The target is the HTH-type transcriptional regulator MgrA.

Target sequence: MKKQVKTINDSLVRIYGDILWIEENELRQSRFKDLTIKDMHAINAITMYDKKKASQVAKELHLTPGTLTSTINRLEKKDYVKRIRSSNDRRVIRLGLTKKGRLMYRAHDAFHRMMIDSFLKDVEPDEIKTIEKALRNLENFLREHS

Starting minibinder, 65 residues: NSLEFELAIYQTLAGMTKAEIKELGALIEATGSEEYKEQKRQVQDDYAAFLILIGEVKEKIRAAQ

This is the structural model for those sequences.
């Protein structure tokens, strides 16, 4: 294995675990310490303005309807998420974020922007396209094997 | 340093929401959209919250010195 390929592989393996560890650690030390990593991912999937259907959010998170309902009940009780009933079809439940939910969403988004800015520091625009291509190849591999 | 990292995140958030307020202002002027007006009110409230959080974290950093 070429030294560069081994370096990329070793980095990828560490990055996968380190991002999750850092996110968990930051939650524990923040004002959002009543949330789990899964709660944070649910808030992110709901987004601030899209008013997604609960069924769409469940699909995106790979959750059963029952598991999503349990998660939403907990997050609503903690004042992160709100249910929005459709005026056109009351059977359709849409999801939104409260002010507290928006603060969590924005904090997570800001952390990721800071991380990506550091990742791409001193990288030329055409080099960014090469990185995007490599990431797309990995995404395609993972999708084909999921 | 956990407090300094938290401060950096809130400062980034204040900058991001301030820029979003400016962009929404331009969209409201161009469209008159009530939806953009409501979004702007929410972003203004979030911006104000981040300014308060910055002040609180700065006090904690000062108290820890």
């Amino acid at each position: 294995m070429k030294k560069q390929v081994k370096t990329i592989n070793d980095s990828l393996v560490r990055i996968y675990g380190d991002i999750l560890w850092i996110e968990e650690n930051e939650l524990r030390q923040s004002r959002f310490k009543d949330l789990t990593i899964k709660d944070m991912h649910a808030i992110n999937a709901i987004t601030m303005y899209d008013k997604k259907k609960a069924s769409q959010v469940a699909k995106e998170l790979h959750l059963t309807p029952g598991t999503l309902t349990s998660t939403i009940n907990r997050l609503e009780k903690k004042d992160y998420v709100k249910r929005i009933r459709s005026s056109n079809d009351r059977r359709v439940i849409r999801l939104g974020l409260t002010k507290k939910g928006r603060l969590m969403y924005r904090a997570h988004d800001a952390f990721h922007r800071m991380m990506i800015d550091s990742f791409l520091k001193d990288v030329e625009p055409d080099e960014i396209k090469t990185i995007e291509k490599a990431l797309r190849n990995l995404e395609n591999f993972l999708r084909e094997h999921s | 340093n956990s407090l300094e990292f938290e401060l950096a995140i809130y400062q980034t958030l204040a900058g991001m929401t301030k820029a979003e307020i400016k962009e929404l202002g331009a969209l409201i002027e161009a469209t008159g959209s009530e939806e953009y007006k409501e979004q702007k009110r929410q972003v203004q409230d979030d911006y104000a919250a981040f300014l308060i959080l910055i002040g609180e974290v700065k006090e904690k950093i000062r108290a820890a010195q």

All structures and outcomes below are model predictions, and none was tested at the bench.

## Variant 1: positions 20 and 43

Tried glutamate 20 to aspartate and valine 43 to tyrosine in the binder; binding dropped sharply, per the model. Glu20 had hydrogen-bonded to target Tyr49 and formed a salt bridge with target Arg106, while Val43 only grazed both. The variant could not be placed reliably. A shorter acid may have fallen short of its partners, or the tyrosine may have crowded them. Neither edit was kept.

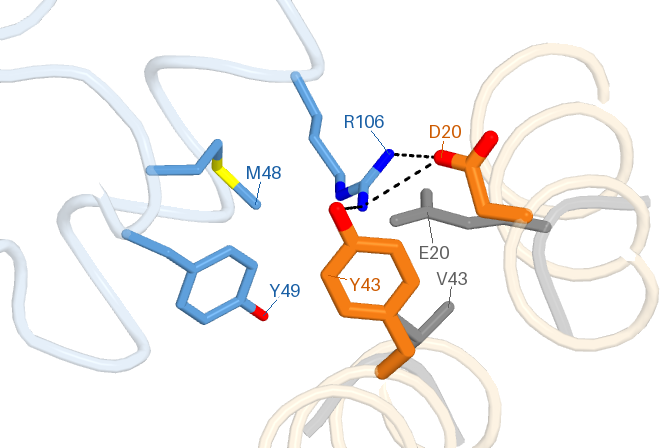
Glutamate 20 to aspartate and valine 43 to tyrosine near target Tyr49 and Arg106, with old side chains gray, new ones orange and target residues blue. The close-ups each come from a single predicted structure, whose polar contacts are dashed; the text goes by what most predictions agree on, which may be fewer bonds.

## Variant 2: positions 12 and 49

With threonine 12 to phenylalanine and alanine 49 to glutamine, the modelled complex seemed about as tightly bound. Phe12 rested against target Ala110 and Arg113, where threonine had made little contact, and binder position 49 switched from target Leu103 to Lys99. Binder Asp46 lost its contact with target Leu103, and binder Glu56 its salt bridge to target Arg31, perhaps cancelling any gain. The starting design stayed.

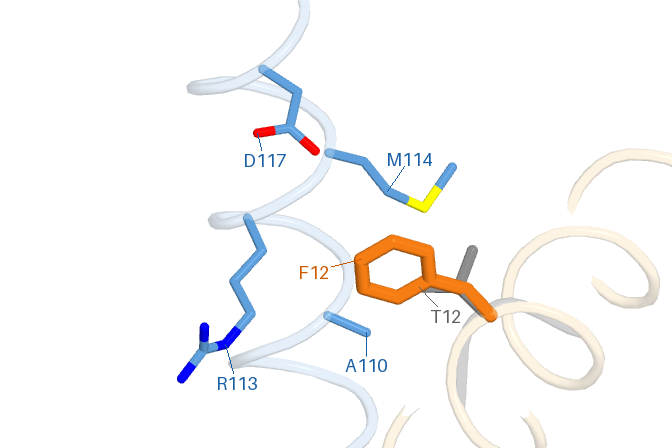
Threonine 12 to phenylalanine beside target Ala110, Arg113 and Met114.

## Variant 3: positions 20, 45 and 49

For glutamate 20 to aspartate, aspartate 45 to lysine and alanine 49 to glutamate, predicted binding was much lower, and the edits were dropped. No dependable arrangement emerged. Binder Asp45 had paired with target Lys99, a salt bridge that lysine cannot make. The shortened acid at position 20, shared with variant 1, was also a suspect, though neither variant isolated it.

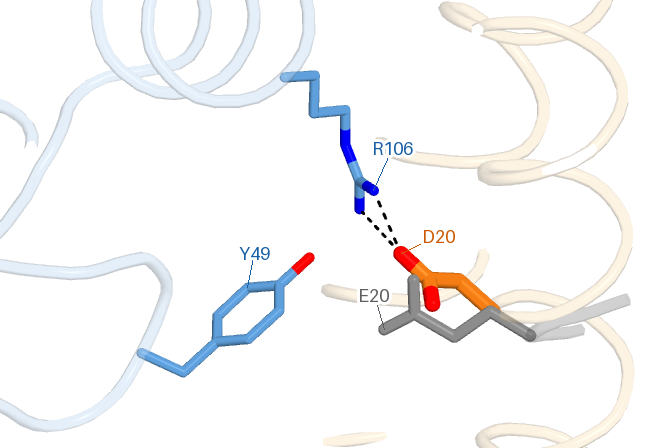
Glutamate 20 to aspartate beside target Tyr49 and Arg106.

## Variant 4: positions 2 and 53

Judged against the starting design, serine 2 to histidine with leucine 53 to phenylalanine conferred greatly improved predicted binding. Ser2 had hydrogen-bonded to target Gln29. His2 lay against target Glu26 and Gln29, hydrogen-bonding to the former and to the backbone of the latter. On the binder's second helix, Phe53 retained leucine's contact with target Arg31 and also reached target Leu103. Both rings plausibly covered surface that the smaller residues had left open, so the credit could not be divided. This became the best design so far.

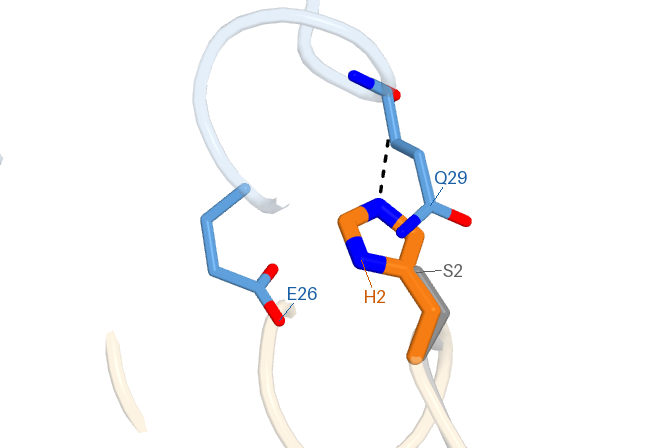
Serine 2 to histidine beside target Glu26 and Gln29.

## Variant 5: positions 13, 46 and 56

Tried leucine 13 to phenylalanine, aspartate 46 to proline and glutamate 56 to serine; computed binding fell steeply, and none was kept. The binder's placement became uncertain. Asp46 had formed salt bridges with target Arg102 and Arg106, and Glu56 with target Arg31, so two paired charges vanished. Proline may also have distorted the second helix, and phenylalanine may have been too bulky where Leu13 had met target Arg106, Ala107 and Ala110.

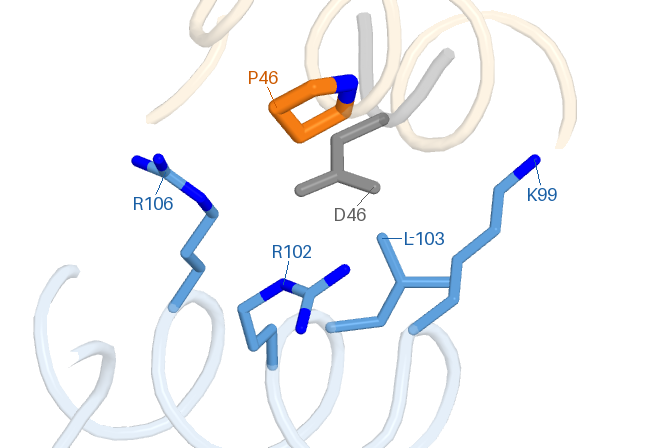
Aspartate 46 to proline among target Lys99, Arg102, Leu103 and Arg106.

## Variant 6: positions 5 and 42

With phenylalanine 5 to asparagine and glutamine 42 to tryptophan, the complex seemed about as tightly bound in the model. Asn5 gave up the ring's contacts with target Glu26 and Phe111, binder Ile9 came away from target Phe111 and Met114, and binder His2 lost its hydrogen bond to target Glu26. Trp42 stayed on target Arg102 and added Tyr49, which may have compensated. The edits were not carried forward.

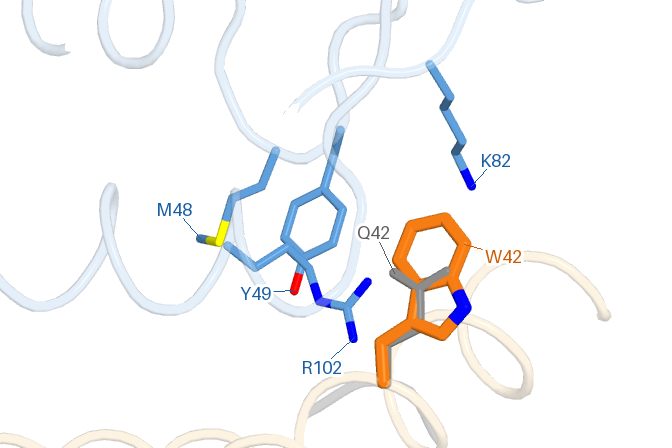
Glutamine 42 to tryptophan near target Tyr49 and Arg102.

## Variant 7: positions 16, 46 and 53

For methionine 16 to aspartate, aspartate 46 to tryptophan and phenylalanine 53 to valine, expected binding was far lower, and the variant was set aside. The model gave no trustworthy binding geometry. Met16 had leaned on target Arg113, and Phe53 on target Arg31 and Leu103. Shortening those side chains could have hurt, as could replacing the acid between target Arg102 and Arg106 with a large neutral ring.

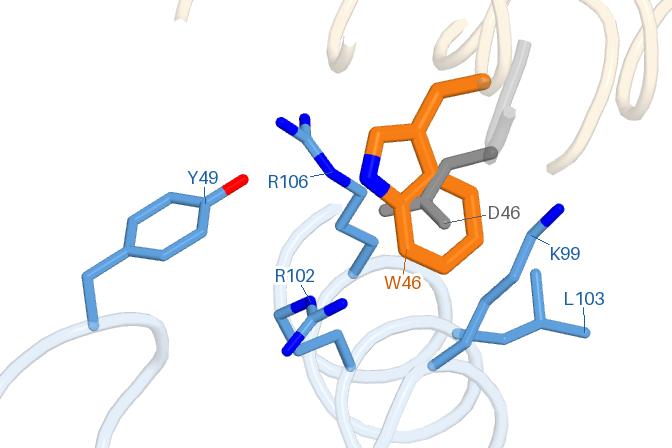
Aspartate 46 to tryptophan near target Arg102, Leu103 and Arg106.

## Variant 8: positions 45, 46 and 53

Against the best design so far, aspartate 45 to leucine, aspartate 46 to glutamine and phenylalanine 53 to tryptophan greatly diminished predicted binding. Leu45 had no lasting hold on target Lys99, and Gln46 offered a hydrogen bond to target Arg106 in place of salt bridges to Arg102 and Arg106. Trp53 kept phenylalanine's partners, so losing two neighbouring acids opposite a basic patch looked the likelier cause. None was retained.

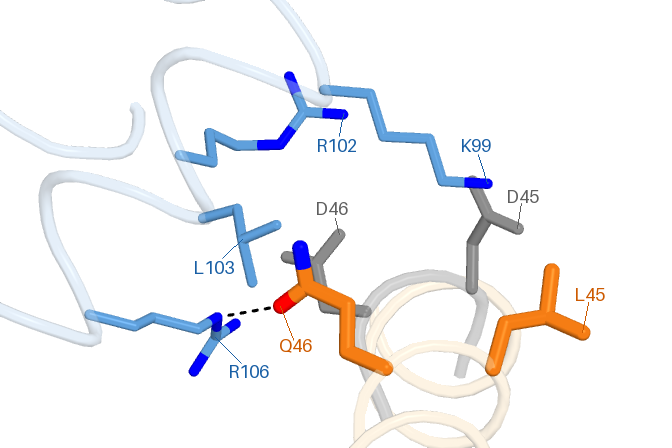
Aspartate 45 to leucine and aspartate 46 to glutamine facing target Lys99, Arg102 and Arg106.

## Variant 9: positions 2, 10 and 12

Tried histidine 2 to arginine, tyrosine 10 to aspartate and threonine 12 to tryptophan; binding held roughly steady, per the model. Arg2 and Asp10 replaced hydrogen bonds with salt bridges, to target Glu26 and Arg31 respectively, and Trp12 spread across target Ala110, Arg113 and Met114. Losses elsewhere, including binder Asp45's bridge to target Lys99, may have offset this. Exposed salt bridges also often yield little, since water already stabilizes both charges. Variant 4 remained the best design so far.

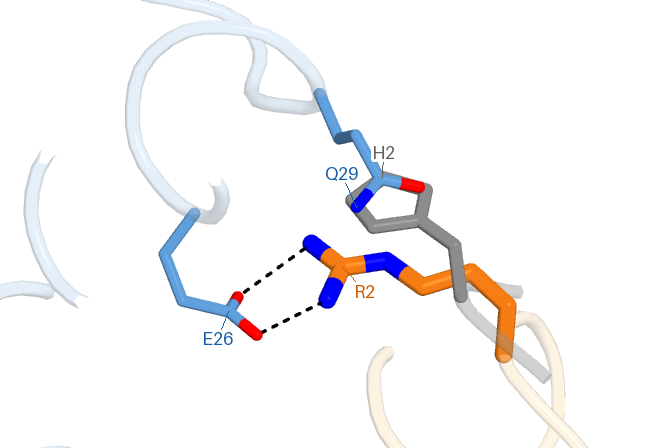
Histidine 2 to arginine beside target Glu26 and Gln29.

## Variant 10: positions 5 and 46

With phenylalanine 5 to lysine and aspartate 46 to lysine, the modelled complex seemed much more loosely bound, and both edits were discarded. The structure was too uncertain to read new contacts from. Lys46 would presumably be repelled by target Arg102 and Arg106, while Lys5 would put a charge where an aromatic ring had met target Phe111.

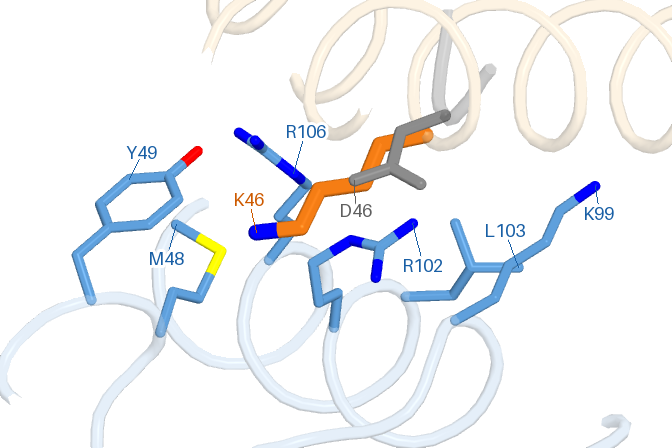
Aspartate 46 to lysine, laid onto the earlier design's pose, near target Lys99, Arg102 and Arg106.

## Variant 11: position 46

For aspartate 46 to tyrosine alone, predicted binding was much lower. Tyr46 lay against target Lys99, Leu103 and Arg106 and hydrogen-bonded to the Lys99 backbone, but the salt bridges to target Arg102 and Arg106 were gone. Binder Thr17, Gln42 and Asp45 also lost contacts. As a lone edit, this tied the damage to position 46 and suggested that a ring's surface could not replace a compact negative charge. Asp46 stayed.

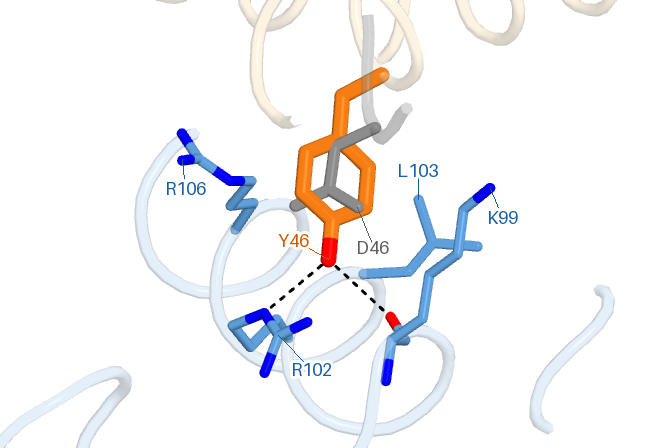
Aspartate 46 to tyrosine among target Lys99, Arg102, Leu103 and Arg106.

## Variant 12: positions 13 and 46

Judged against the best design so far, leucine 13 to phenylalanine with aspartate 46 to glutamate conferred diminished computed binding and was not kept. Glu46 preserved aspartate's salt bridges, possibly explaining why the drop was smaller than when the charge was removed. Phe13 touched target Arg106 but lost leucine's contacts with target Ala107 and Ala110. Either an ill-fitting ring or the longer acid could have been responsible.

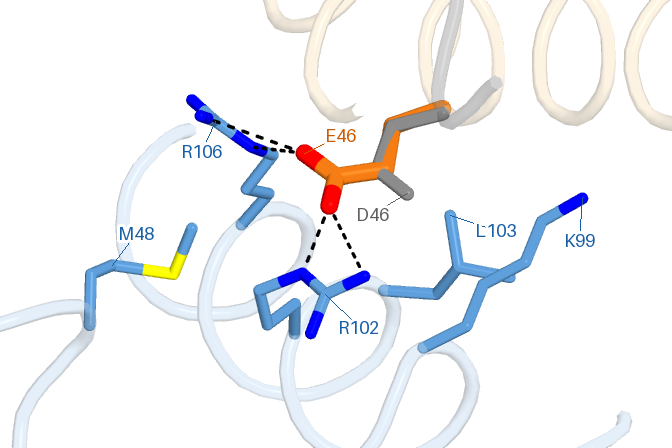
Aspartate 46 to glutamate near target Arg102, Leu103 and Arg106.

## Variant 13: position 49

Tried alanine 49 to glycine; binding dropped, per the model. The alanine methyl had sat against target Leu103, whereas glycine made no lasting contact. Glycine also favors helices less than alanine does, so lost packing and a floppier second helix were both plausible causes. Ala49 was retained.

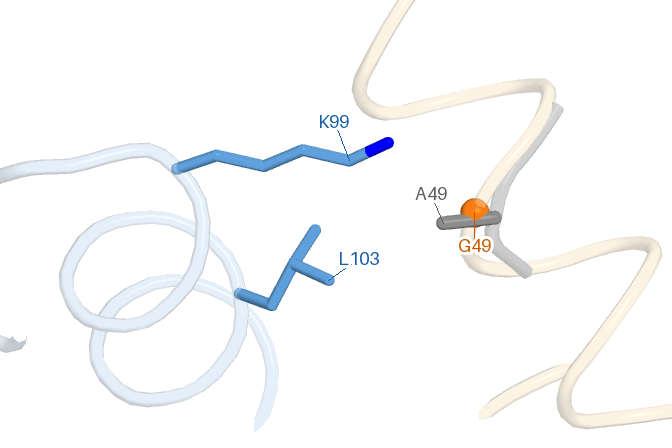
Alanine 49 to glycine beside target Lys99 and Leu103.

## Variant 14: position 49 again

With alanine 49 to aspartate, the predicted complex seemed about as tightly bound. Asp49 also gave up target Leu103, but it formed a salt bridge with target Lys99, as did binder Asp46. Charge pairing may therefore have repaid the lost packing in a way glycine could not. Without a clear gain, alanine stayed.

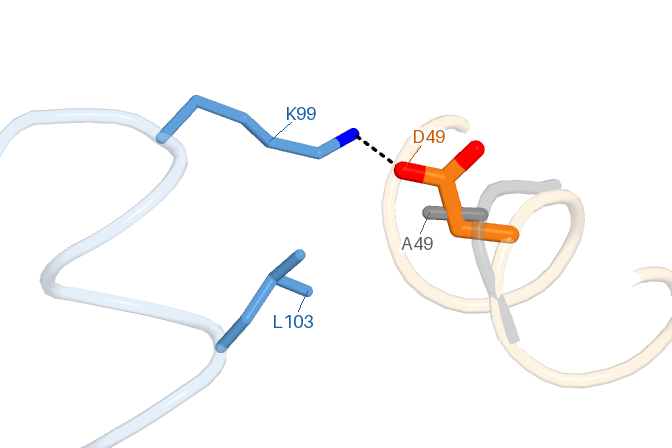
Alanine 49 to aspartate beside target Lys99 and Leu103.

## Variant 15: position 9

For isoleucine 9 to methionine, modelled binding was essentially steady. Ile9 had nestled against target Phe111 and Met114; methionine kept the Met114 contact and exchanged Phe111 for target Ala107. This nonpolar patch apparently accepted either a branched or a flexible hydrophobic side chain. The edit was not adopted.

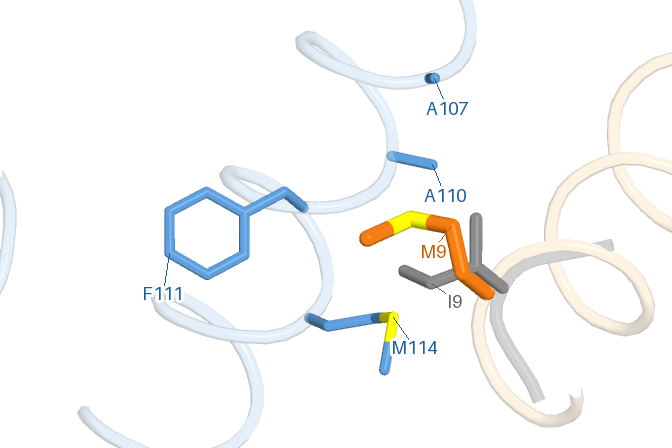
Isoleucine 9 to methionine among target Ala107, Ala110, Phe111 and Met114.

## Variant 16: positions 16 and 46

Compared with the best design so far, methionine 16 to arginine with aspartate 46 to asparagine greatly diminished predicted binding. Asn46, nearly aspartate's shape but uncharged, hydrogen-bonded to target Arg106 and lost target Arg102 altogether. Arg16 still touched target Arg113 but brought like charges together, and binder Asp45 lost its bridge to target Lys99. Both edits probably worsened the charge match, and neither was kept.

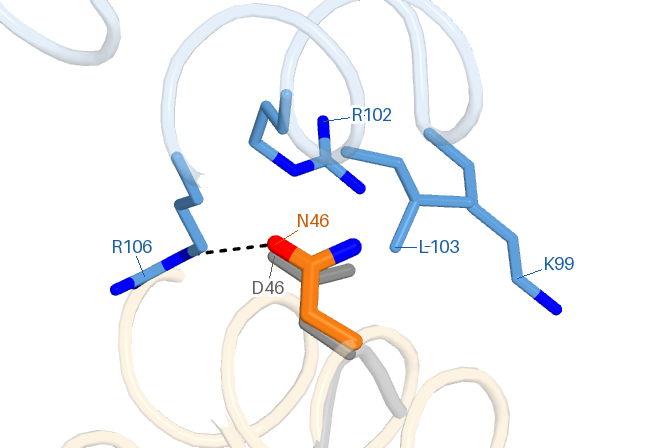
Aspartate 46 to asparagine among target Lys99, Arg102, Leu103 and Arg106.

## Variant 17: positions 12, 39 and 45

Tried threonine 12 to serine, glutamine 39 to arginine and aspartate 45 to glutamate; binding rose, per the model. The longer Glu45 formed a salt bridge with target Arg102, whereas aspartate had paired with target Lys99. Arg39 lay against target Tyr49 as glutamine had, and Ser12 made no stable contact where threonine had hardly made any. The new pairing was a plausible cause, but no edit was isolated. All three were carried into the new best design so far.

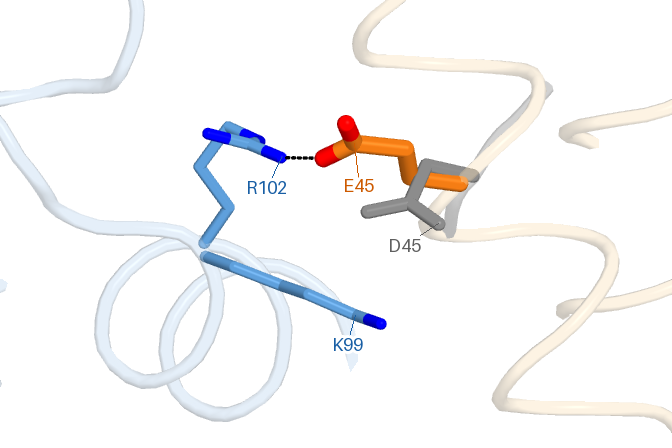
Aspartate 45 to glutamate beside target Lys99 and Arg102.

## Variant 18: position 13

With leucine 13 to alanine, the modelled complex seemed more tightly bound. Ala13 only brushed target Arg106, Ala107 and Ala110, which leucine had pressed against. Its binder neighbours gained contacts, however: Ile9 with target Ala107, Ser12 with target Met114, and Met16 with target Asp109. Others were lost, including binder Tyr10's hydrogen bond to target Arg31, so the contacts alone did not settle the reason. Less bulk may have let the first helix seat more comfortably. This became the best design so far.

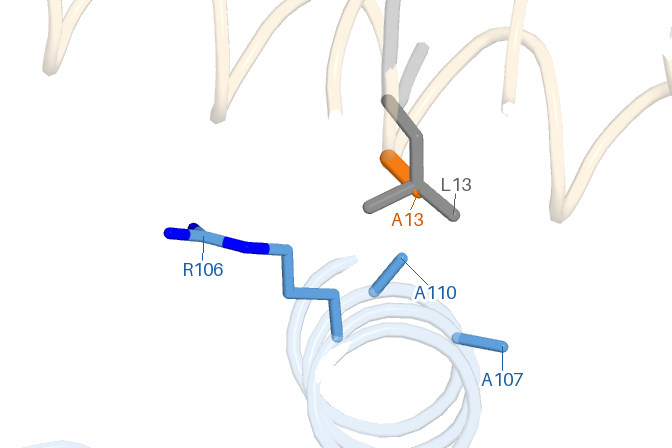
Leucine 13 to alanine facing target Arg106, Ala107 and Ala110.

## Variant 19: positions 42, 43 and 45

For glutamine 42 to leucine, valine 43 to alanine and glutamate 45 to lysine, predicted binding was about level. Leu42 maintained the contact with target Arg102, and Ala43 remained at the fringe. Lys45 lost the salt bridge to target Arg102 and scarcely reached target Lys99. An acid at position 45 thus seemed dispensable here, a caution against crediting variant 17 to Glu45 alone. These edits were not kept.

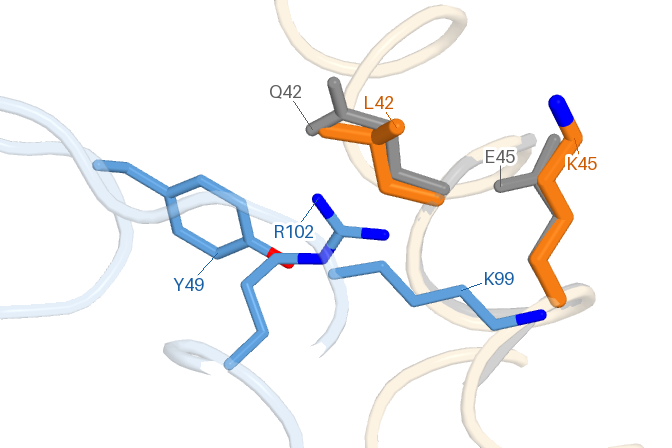
Glutamine 42 to leucine and glutamate 45 to lysine near target Tyr49, Lys99 and Arg102.

## The best design and what the predictions favor

Variant 18 was the best overall, with predicted binding far above the start. It carried His2, Ser12, Ala13, Arg39, Glu45 and Phe53.

Final sequence: NHLEFELAIYQSAAGMTKAEIKELGALIEATGSEEYKERKRQVQEDYAAFLIFIGEVKEKIRAAQ

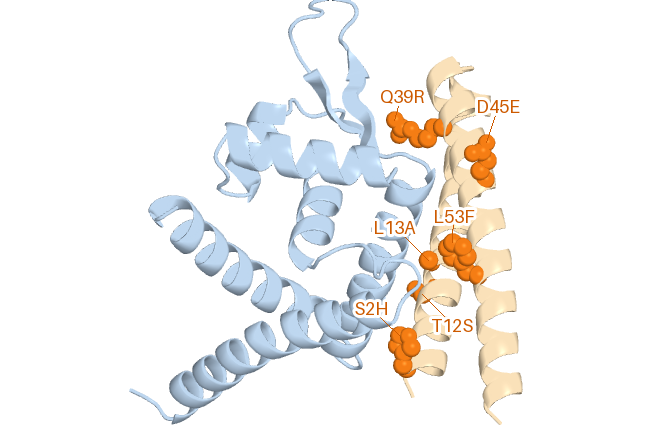
The whole final complex, with the target pale blue, the binder pale orange and side chains that differ from the start as orange spheres.

Above all, the predictions favor aspartate at binder position 46, paired with target Arg102 and Arg106. Every variant that removed this charge fared far worse. They also favor keeping Glu20 against target Tyr49 and Arg106, although it was only changed alongside other residues.

Around those acids, the model prefers His2 at target Glu26 and Gln29 together with Phe53 at target Arg31 and Leu103. Binder Phe5 and Ile9 cover target Phe111 and Met114, with methionine acceptable at 9, while binder Met16, Phe50 and Glu56 meet target Arg113, Leu103 and Arg31 respectively. Position 13 does best small, and position 49 accepts alanine or a side chain able to reach target Lys99. Ser12, Arg39 and Glu45 are favored as a set, though positions 12, 42 and 45 appear fairly tolerant.

The predictions argue against a neutral or positive residue at 46, against glycine at 49 and, less certainly, against a shorter acid at 20, an aromatic ring at 13 or a charge at 16.